User: How does this nanobody sit on its target, a HEPN domain-containing protein from Hyphomicrobiales?

Target: MEWPLRVDSEPLVEPRTLGRDQLLKLAQEHFQHRFPSAQRALISAVSNKSKIADDIEWSKDTAFALHQAVEQAYSSVLLTLKNYGPPSHNLRFLRGLAEELDRRLVEAWPNDQQRFVSWFNTINEAYVKARYSKHYQISEEALSFLVERMQVLHALVKTVCEDHLARLGDETQDKL

Starting nanobody: EVQLVESGGGLVQAGGSLRLSCVASGIDSLSVLMAWYRQPPGNERDWVATIITDKTTYADSVKGRFTVSRDNAKNTLYLQMNSLEPEDTATYYCWDSRRQIWGQGTLVTVSS

Co-folded model of the target and the binder:
Amino acid sequence: MEWPLRVDSEPLVEPRTLGRDQLLKLAQEHFQHRFPSAQRALISAVSNKSKIADDIEWSKDTAFALHQAVEQAYSSVLLTLKNYGPPSHNLRFLRGLAEELDRRLVEAWPNDQQRFVSWFNTINEAYVKARYSKHYQISEEALSFLVERMQVLHALVKTVCEDHLARLGDETQDKL
Amino acid sequence: EVQLVESGGGLVQAGGSLRLSCVASGIDSLSVLMAWYRQPPGNERDWVATIITDKTTYADSVKGRFTVSRDNAKNTLYLQMNSLEPEDTATYYCWDSRRQIWGQGTLVTVSS
């Protein structure tokens, strides 16, 4: 959007601003880059999980990949909707920001049982502890729950981002 | 108490149609993400379709034949099944994602 300045009878100089087509293109590029990275992290988590029966230590690799799948999903929302990429690995922080942008994301994480809240906190800790703490533990039940919730989260994130891109596209066409 | 109740199943000839309903009670609204699954006799439960708000996705085996819709005012999820094949024989379940609950299922039998 441009703000024409008027002096006398004619605009002297129009300020340089990004056009709505350029903003749409930027949002599309963010989504196309970041969301597939989130999905690849989830694929890695599922692959790692399938190896736990052979070696329980794969549970830590699974947890780390799940952390990345959540982080990248929320990053997709923040970058696509707001061109904002905070340098944080704190899933609680990123979740809060993303949920304020689209409240549908709240439904990814049930909180009606304490264990569900605890399992989210456990995955939030995985970025550091799954790599460096031999005391980090996460149960098969927790991992199964988190994989299911991650699939829900990624489906919601995709819809949120695509709805936003469609709205930007409609606004660009309507005003042109 | 929160419950999902499926209905509309039955015996149908190959090529026929059925419309399944899933009515939710004990809740004020369906989850944003709702899904249909089916369990063929002697097999594991398979994903059929998902609806998020108004966007739908389908398993490859049912694309073009099945349609999911929802009526939020009635807290009801629908599955329209057309061009039914014997391979569609299964108990059909709806799933509410936020509440992590299943219905009891409705049996669909497709005869050749």

Reply: It rests on a mostly helical surface. In CDR1, V32 touches target R104 and E107, and L33 meets V152. In CDR2, I52 lies against target A155 and T159, T53 hydrogen-bonds to R104, and K55 forms salt bridges with E162 and D163. In CDR3, W95 covers target E148 and V152, S97 makes a backbone hydrogen bond with R149, R98 pairs with E107, and Q100 contacts F145 and E148.

Numbering is sequential along each chain, not by an antibody scheme. All structures and binding effects here are computed, not measured.

User: What does W95A do?

Reply: Computed binding goes down sharply. The tryptophan lies against target E148 and V152, and with alanine the model finds no reliable pose. A lone methyl group probably leaves too much space unfilled.

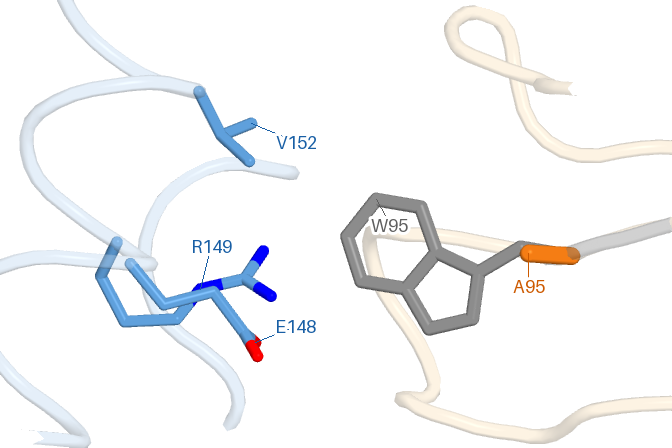
W95A overlaid on the earlier pose near target E148, R149 and V152, with the old side chain gray, the new one orange and target residues blue. In every panel, a dashed line is a polar contact in that particular model; only those that persist from model to model count as bonds in the text.

User: And Q100M?

Reply: It comes out ahead in the prediction and becomes the current lead. Glutamine touches target F145 and hydrogen-bonds to E148. Methionine gives up that bond but reaches P110, F116, F145 and R149. A flexible, nonpolar chain seems to suit this patch of proline and aromatic rings.

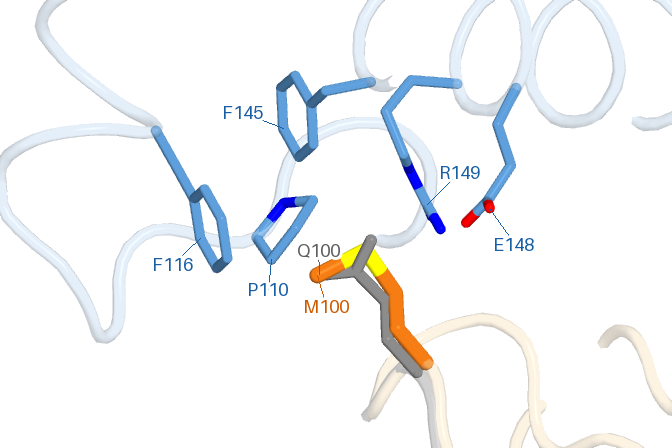
Q100M with target P110, F116, F145, E148 and R149.

User: What about adding L33Q and S97T?

Reply: This variant is a much poorer predicted binder. L33 grazes target E107, V152, A155 and L156, while S97 touches V152 and bonds to R149. The variant has no dependable placement. An amide near nonpolar residues or an extra methyl at 97 could be responsible.

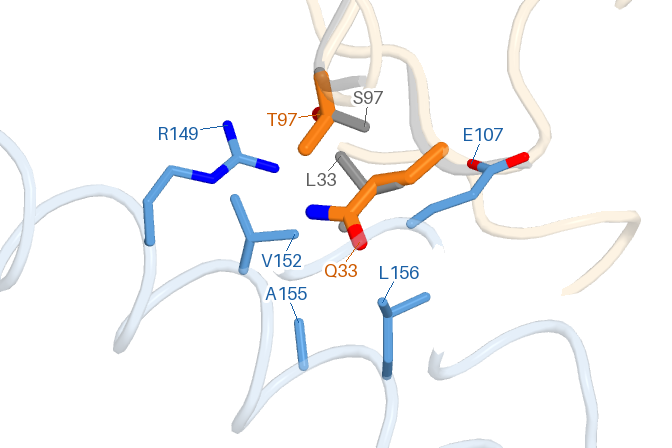
L33Q and S97T overlaid on the earlier pose near target E107, R149, V152, A155 and L156.

User: How do I52Y and R98K fare?

Reply: They fall far behind in the prediction. I52 nestles against target A155, L156 and T159, and R98 leans on E107. Afterward, the docking is uncertain. Tyrosine may be too bulky, and lysine keeps the charge but lacks arginine's flat guanidinium group. Their effects can't be separated.

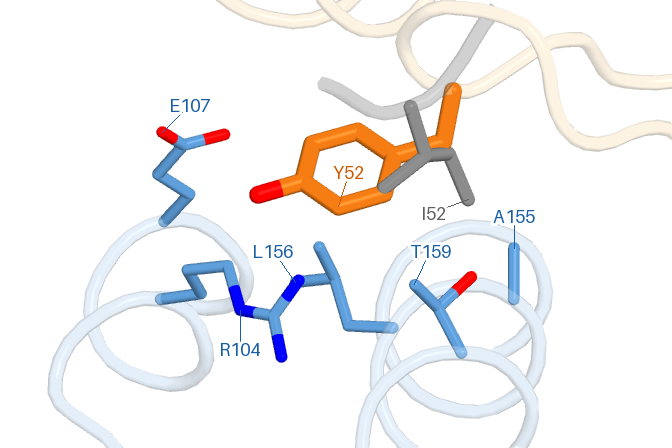
I52Y with target R104, E107, A155, L156 and T159.

User: S31G with K55W?

Reply: The pair is computed to be strongly unfavorable. Binder position 31 only brushes target E107 either way. Tryptophan trades lysine's salt bridge to target D163 for packing on T159, E162 and D163, and binder L33 gains a backbone hydrogen bond to E107. A large ring may suit that acidic surface poorly, or glycine may loosen CDR1.

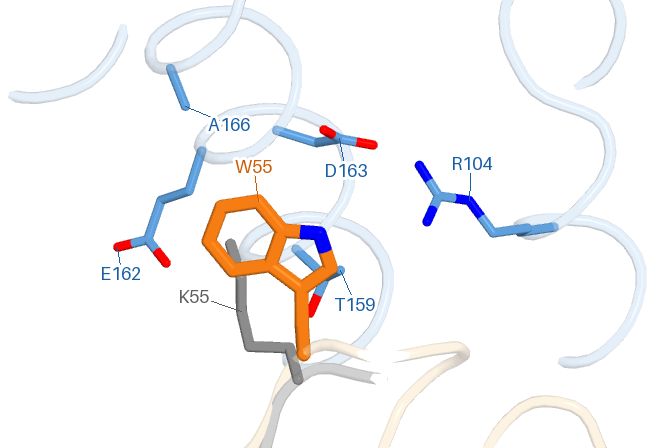
K55W with target R104, T159, E162, D163 and A166.

User: What happens with K55R and M100N?

Reply: Computed binding goes down a long way. Arginine preserves the salt bridge to target D163, but asparagine makes no lasting contact where methionine meets P110, F116, F145 and R149. Binder S97 also slips off target V152. The lost packing at 100 is the likelier cause, though it isn't isolated.

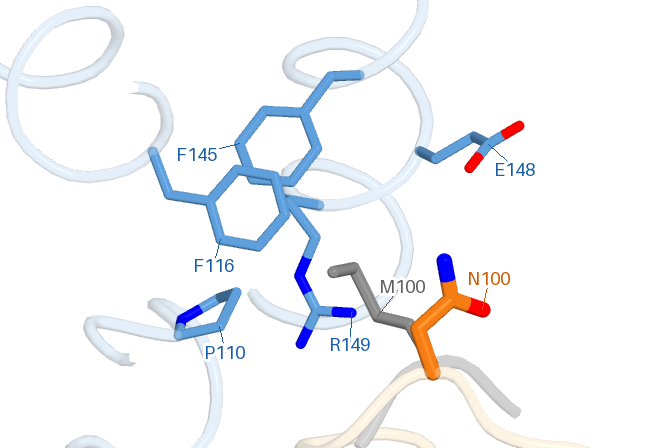
M100N with target P110, F116, F145, E148 and R149.

User: And L33Y with S97H?

Reply: That variant comes out far behind in the prediction. Rings replace the leucine skimming target V152 and its neighbors and the serine beside R149 and V152, and no convincing pose emerges. Crowding at either position is plausible.

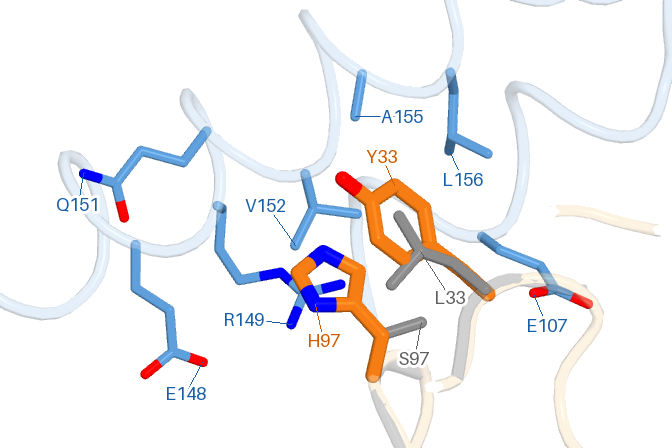
S97H and L33Y overlaid on the earlier pose near target E107, E148, R149, Q151, V152, A155 and L156.

User: How about I52N and W95K?

Reply: Together they make a much poorer predicted binder, with no settled position on the target. I52 covers target A155, L156 and T159, and W95 covers V152. Putting an amide and a charge against these largely nonpolar spots probably costs hydration without a compensating partner.

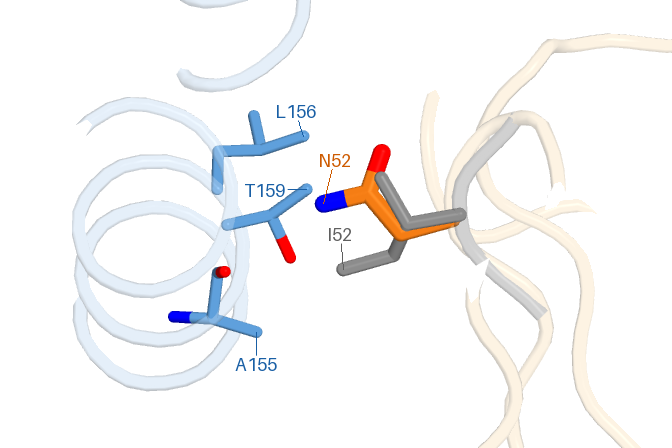
I52N overlaid on the earlier pose near target A155, L156 and T159.

User: K55Q and M100F?

Reply: Computed binding goes down steeply. Glutamine can't form lysine's salt bridge with target D163, and rigid phenylalanine may not follow methionine's path among P110, F116, F145 and R149. The pose is too uncertain to show which matters.

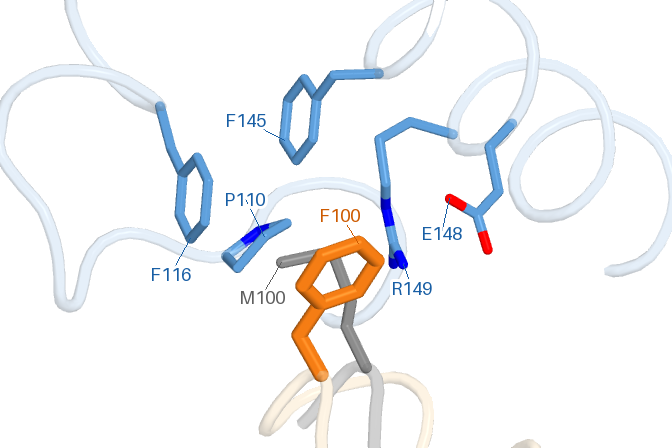
M100F with target P110, F116, F145, E148 and R149.

User: What do W95Q and M100Y give?

Reply: They are computed to be highly unfavorable. Q95 loses tryptophan's contact with target V152. Y100 keeps target F116 and F145 and hydrogen-bonds to E148, but gives up P110 and R149. Binder V32 lets go of target R104 and E107, while framework Y37 and E44 engage target E148 and K49, respectively. The new polar contacts apparently don't offset the losses.

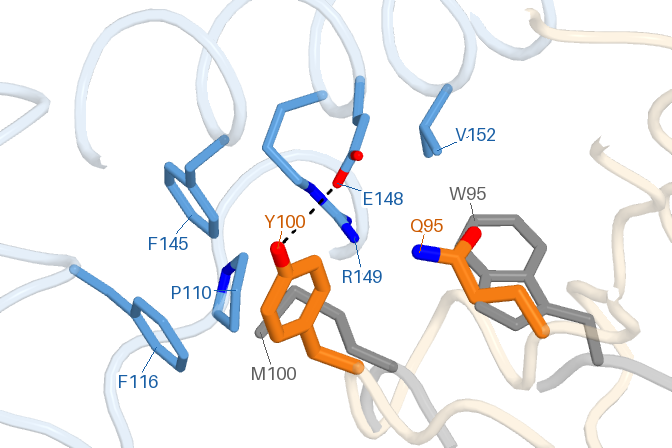
M100Y and W95Q with target P110, F116, F145, E148, R149 and V152.

User: And T53E with R98N?

Reply: The prediction puts this variant well behind, by a large margin. T53 hydrogen-bonds to target R104 and R98 rests on E107, but afterward no pose is trustworthy. Both substitutions make the binder more negative, which may be unwelcome near target E107.

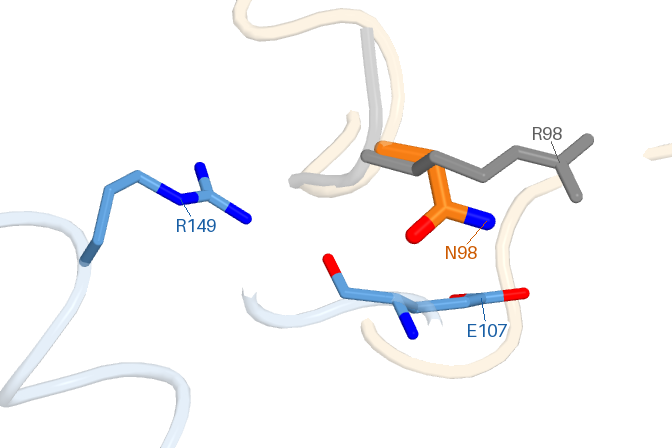
R98N overlaid on the earlier pose near target E107 and R149.

User: S31L with R98Q?

Reply: It is a far poorer predicted binder, and the model can't place it with confidence. Binder S31 lightly touches target E107, and R98 lies against the same glutamate. Leucine adds grease beside that charge, while glutamine removes its positive partner. Either could hurt.

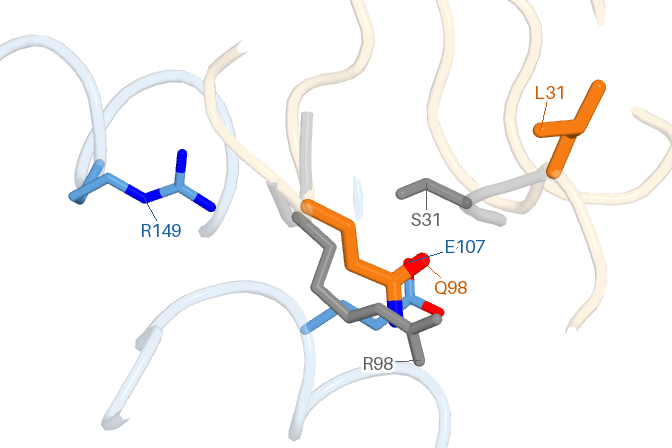
R98Q and S31L overlaid on the earlier pose near target E107 and R149.

User: What about I52V and T56P?

Reply: Computed binding goes up, and both substitutions join Q100M in the current lead. Valine keeps target T159 but drops isoleucine's contacts with A155 and L156, while binder V32 picks up L156. Position 56 has no steady contact before or after. The contacts don't readily explain the gain; proline may stiffen CDR2, but neither substitution can take sole credit.

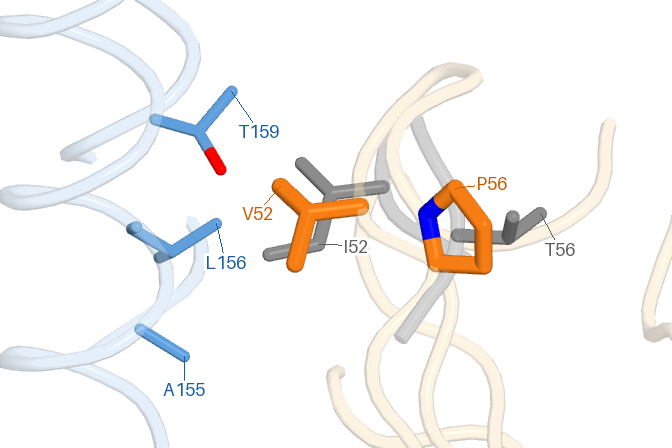
I52V and T56P with target A155, L156 and T159.

User: Then V52L?

Reply: That is computed to be very unfavorable. Valine sits against target T159, whereas leucine yields no reliable pose. Since leucine's isomer isoleucine is accommodated here, shape probably matters more than size: valine and isoleucine both branch right next to the backbone.

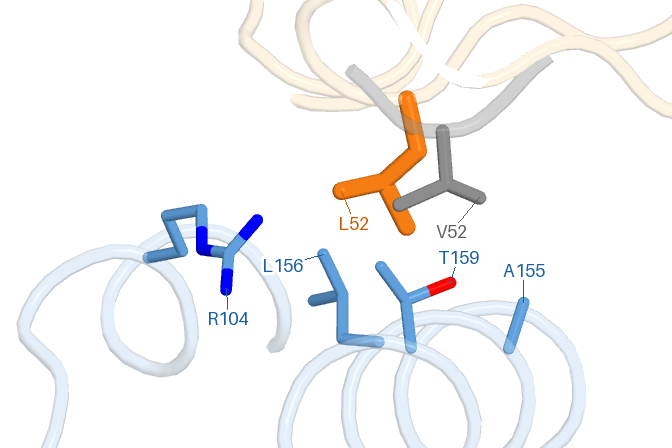
V52L with target R104, A155, L156 and T159.

User: And S97F?

Reply: It lands far behind in the prediction. Serine fits against target V152 with a backbone bond to R149, and phenylalanine leaves the complex without a clear arrangement. Room here seems scarce, which would also fit the threonine and histidine variants.

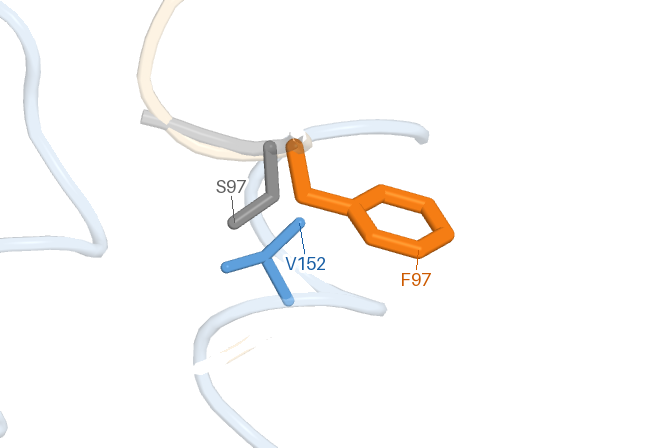
S97F with target V152.

User: How do K55N and W95V do?

Reply: This variant is a better predicted binder and becomes the current lead. N55 exchanges the salt bridge with target D163 for hydrogen bonds to K158, T159 and E162. V95 has no steady contact where tryptophan covers target E148 and V152. The pose shifts: binder V32 leaves target R104 and E107, L33 settles on E107 and L156, and Y37 meets E148. The smaller side chains may together permit a new seating, so tryptophan is not indispensable.

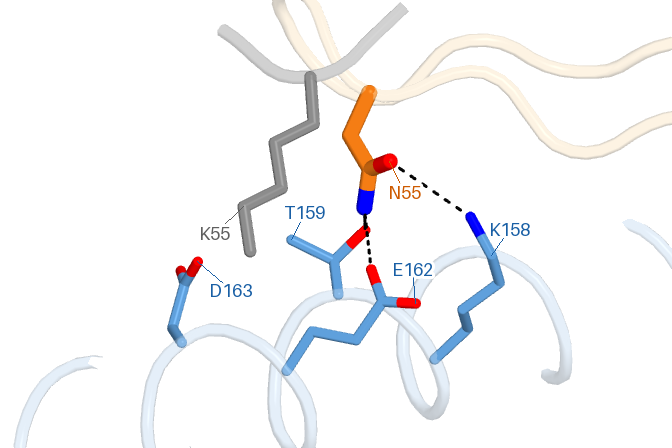
K55N with target K158, T159, E162 and D163.

User: What does M100D do?

Reply: Computed binding goes down heavily. Methionine now rests on target P110 and F116, and aspartate gives no credible pose. A short, charged side chain is probably a poor match for those nonpolar rings.

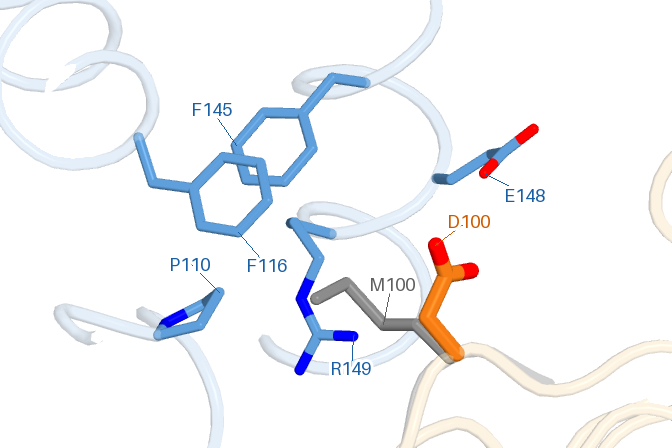
M100D overlaid on the earlier pose near target P110, F116, F145, E148 and R149.

User: Which design is best overall?

Reply: The one carrying I52V, K55N, T56P, W95V and Q100M. It comes out far ahead of the start in the prediction, with a confidently modelled interface.

Final nanobody: EVQLVESGGGLVQAGGSLRLSCVASGIDSLSVLMAWYRQPPGNERDWVATIVTDNPTYADSVKGRFTVSRDNAKNTLYLQMNSLEPEDTATYYCVDSRRMIWGQGTLVTVSS

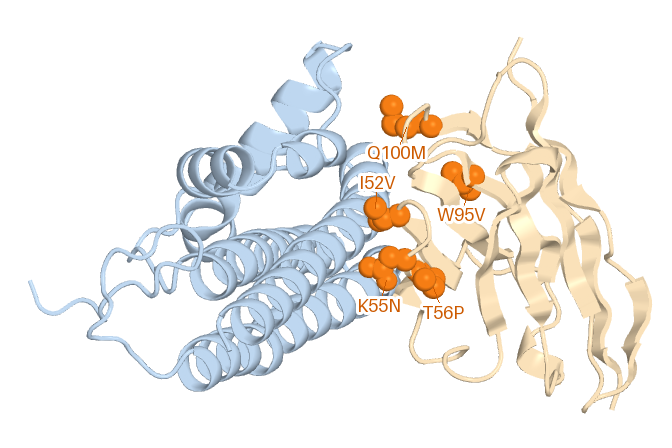
The whole final complex, with the target pale blue, the binder pale orange and side chains that differ from the start as orange spheres.

User: So what does this target want from a binder?

Reply: The predictions favor a flexible, nonpolar methionine at binder position 100, against target P110 and F116. They favor a compact, beta-branched residue at 52, which in the final pose meets target A155, L156 and T159, and a small serine at 97, with its backbone bond to R149.

Around these, binder N55, the P56 backbone and T57 hydrogen-bond to target K158, with N55 also reaching T159 and E162. Binder R98 pairs with target E107, and L33 packs against E107 and L156. Both look worth keeping, though they are only changed alongside other positions. Framework Y37, E44 and W47 meet target E148, K49 and Q151, respectively.

The clearest things to avoid are leucine at 52, a bulky ring at 97, aspartate at 100 and alanine at 95. Valine at 95 is favored in combination with N55, so the predictions support carrying that pair together.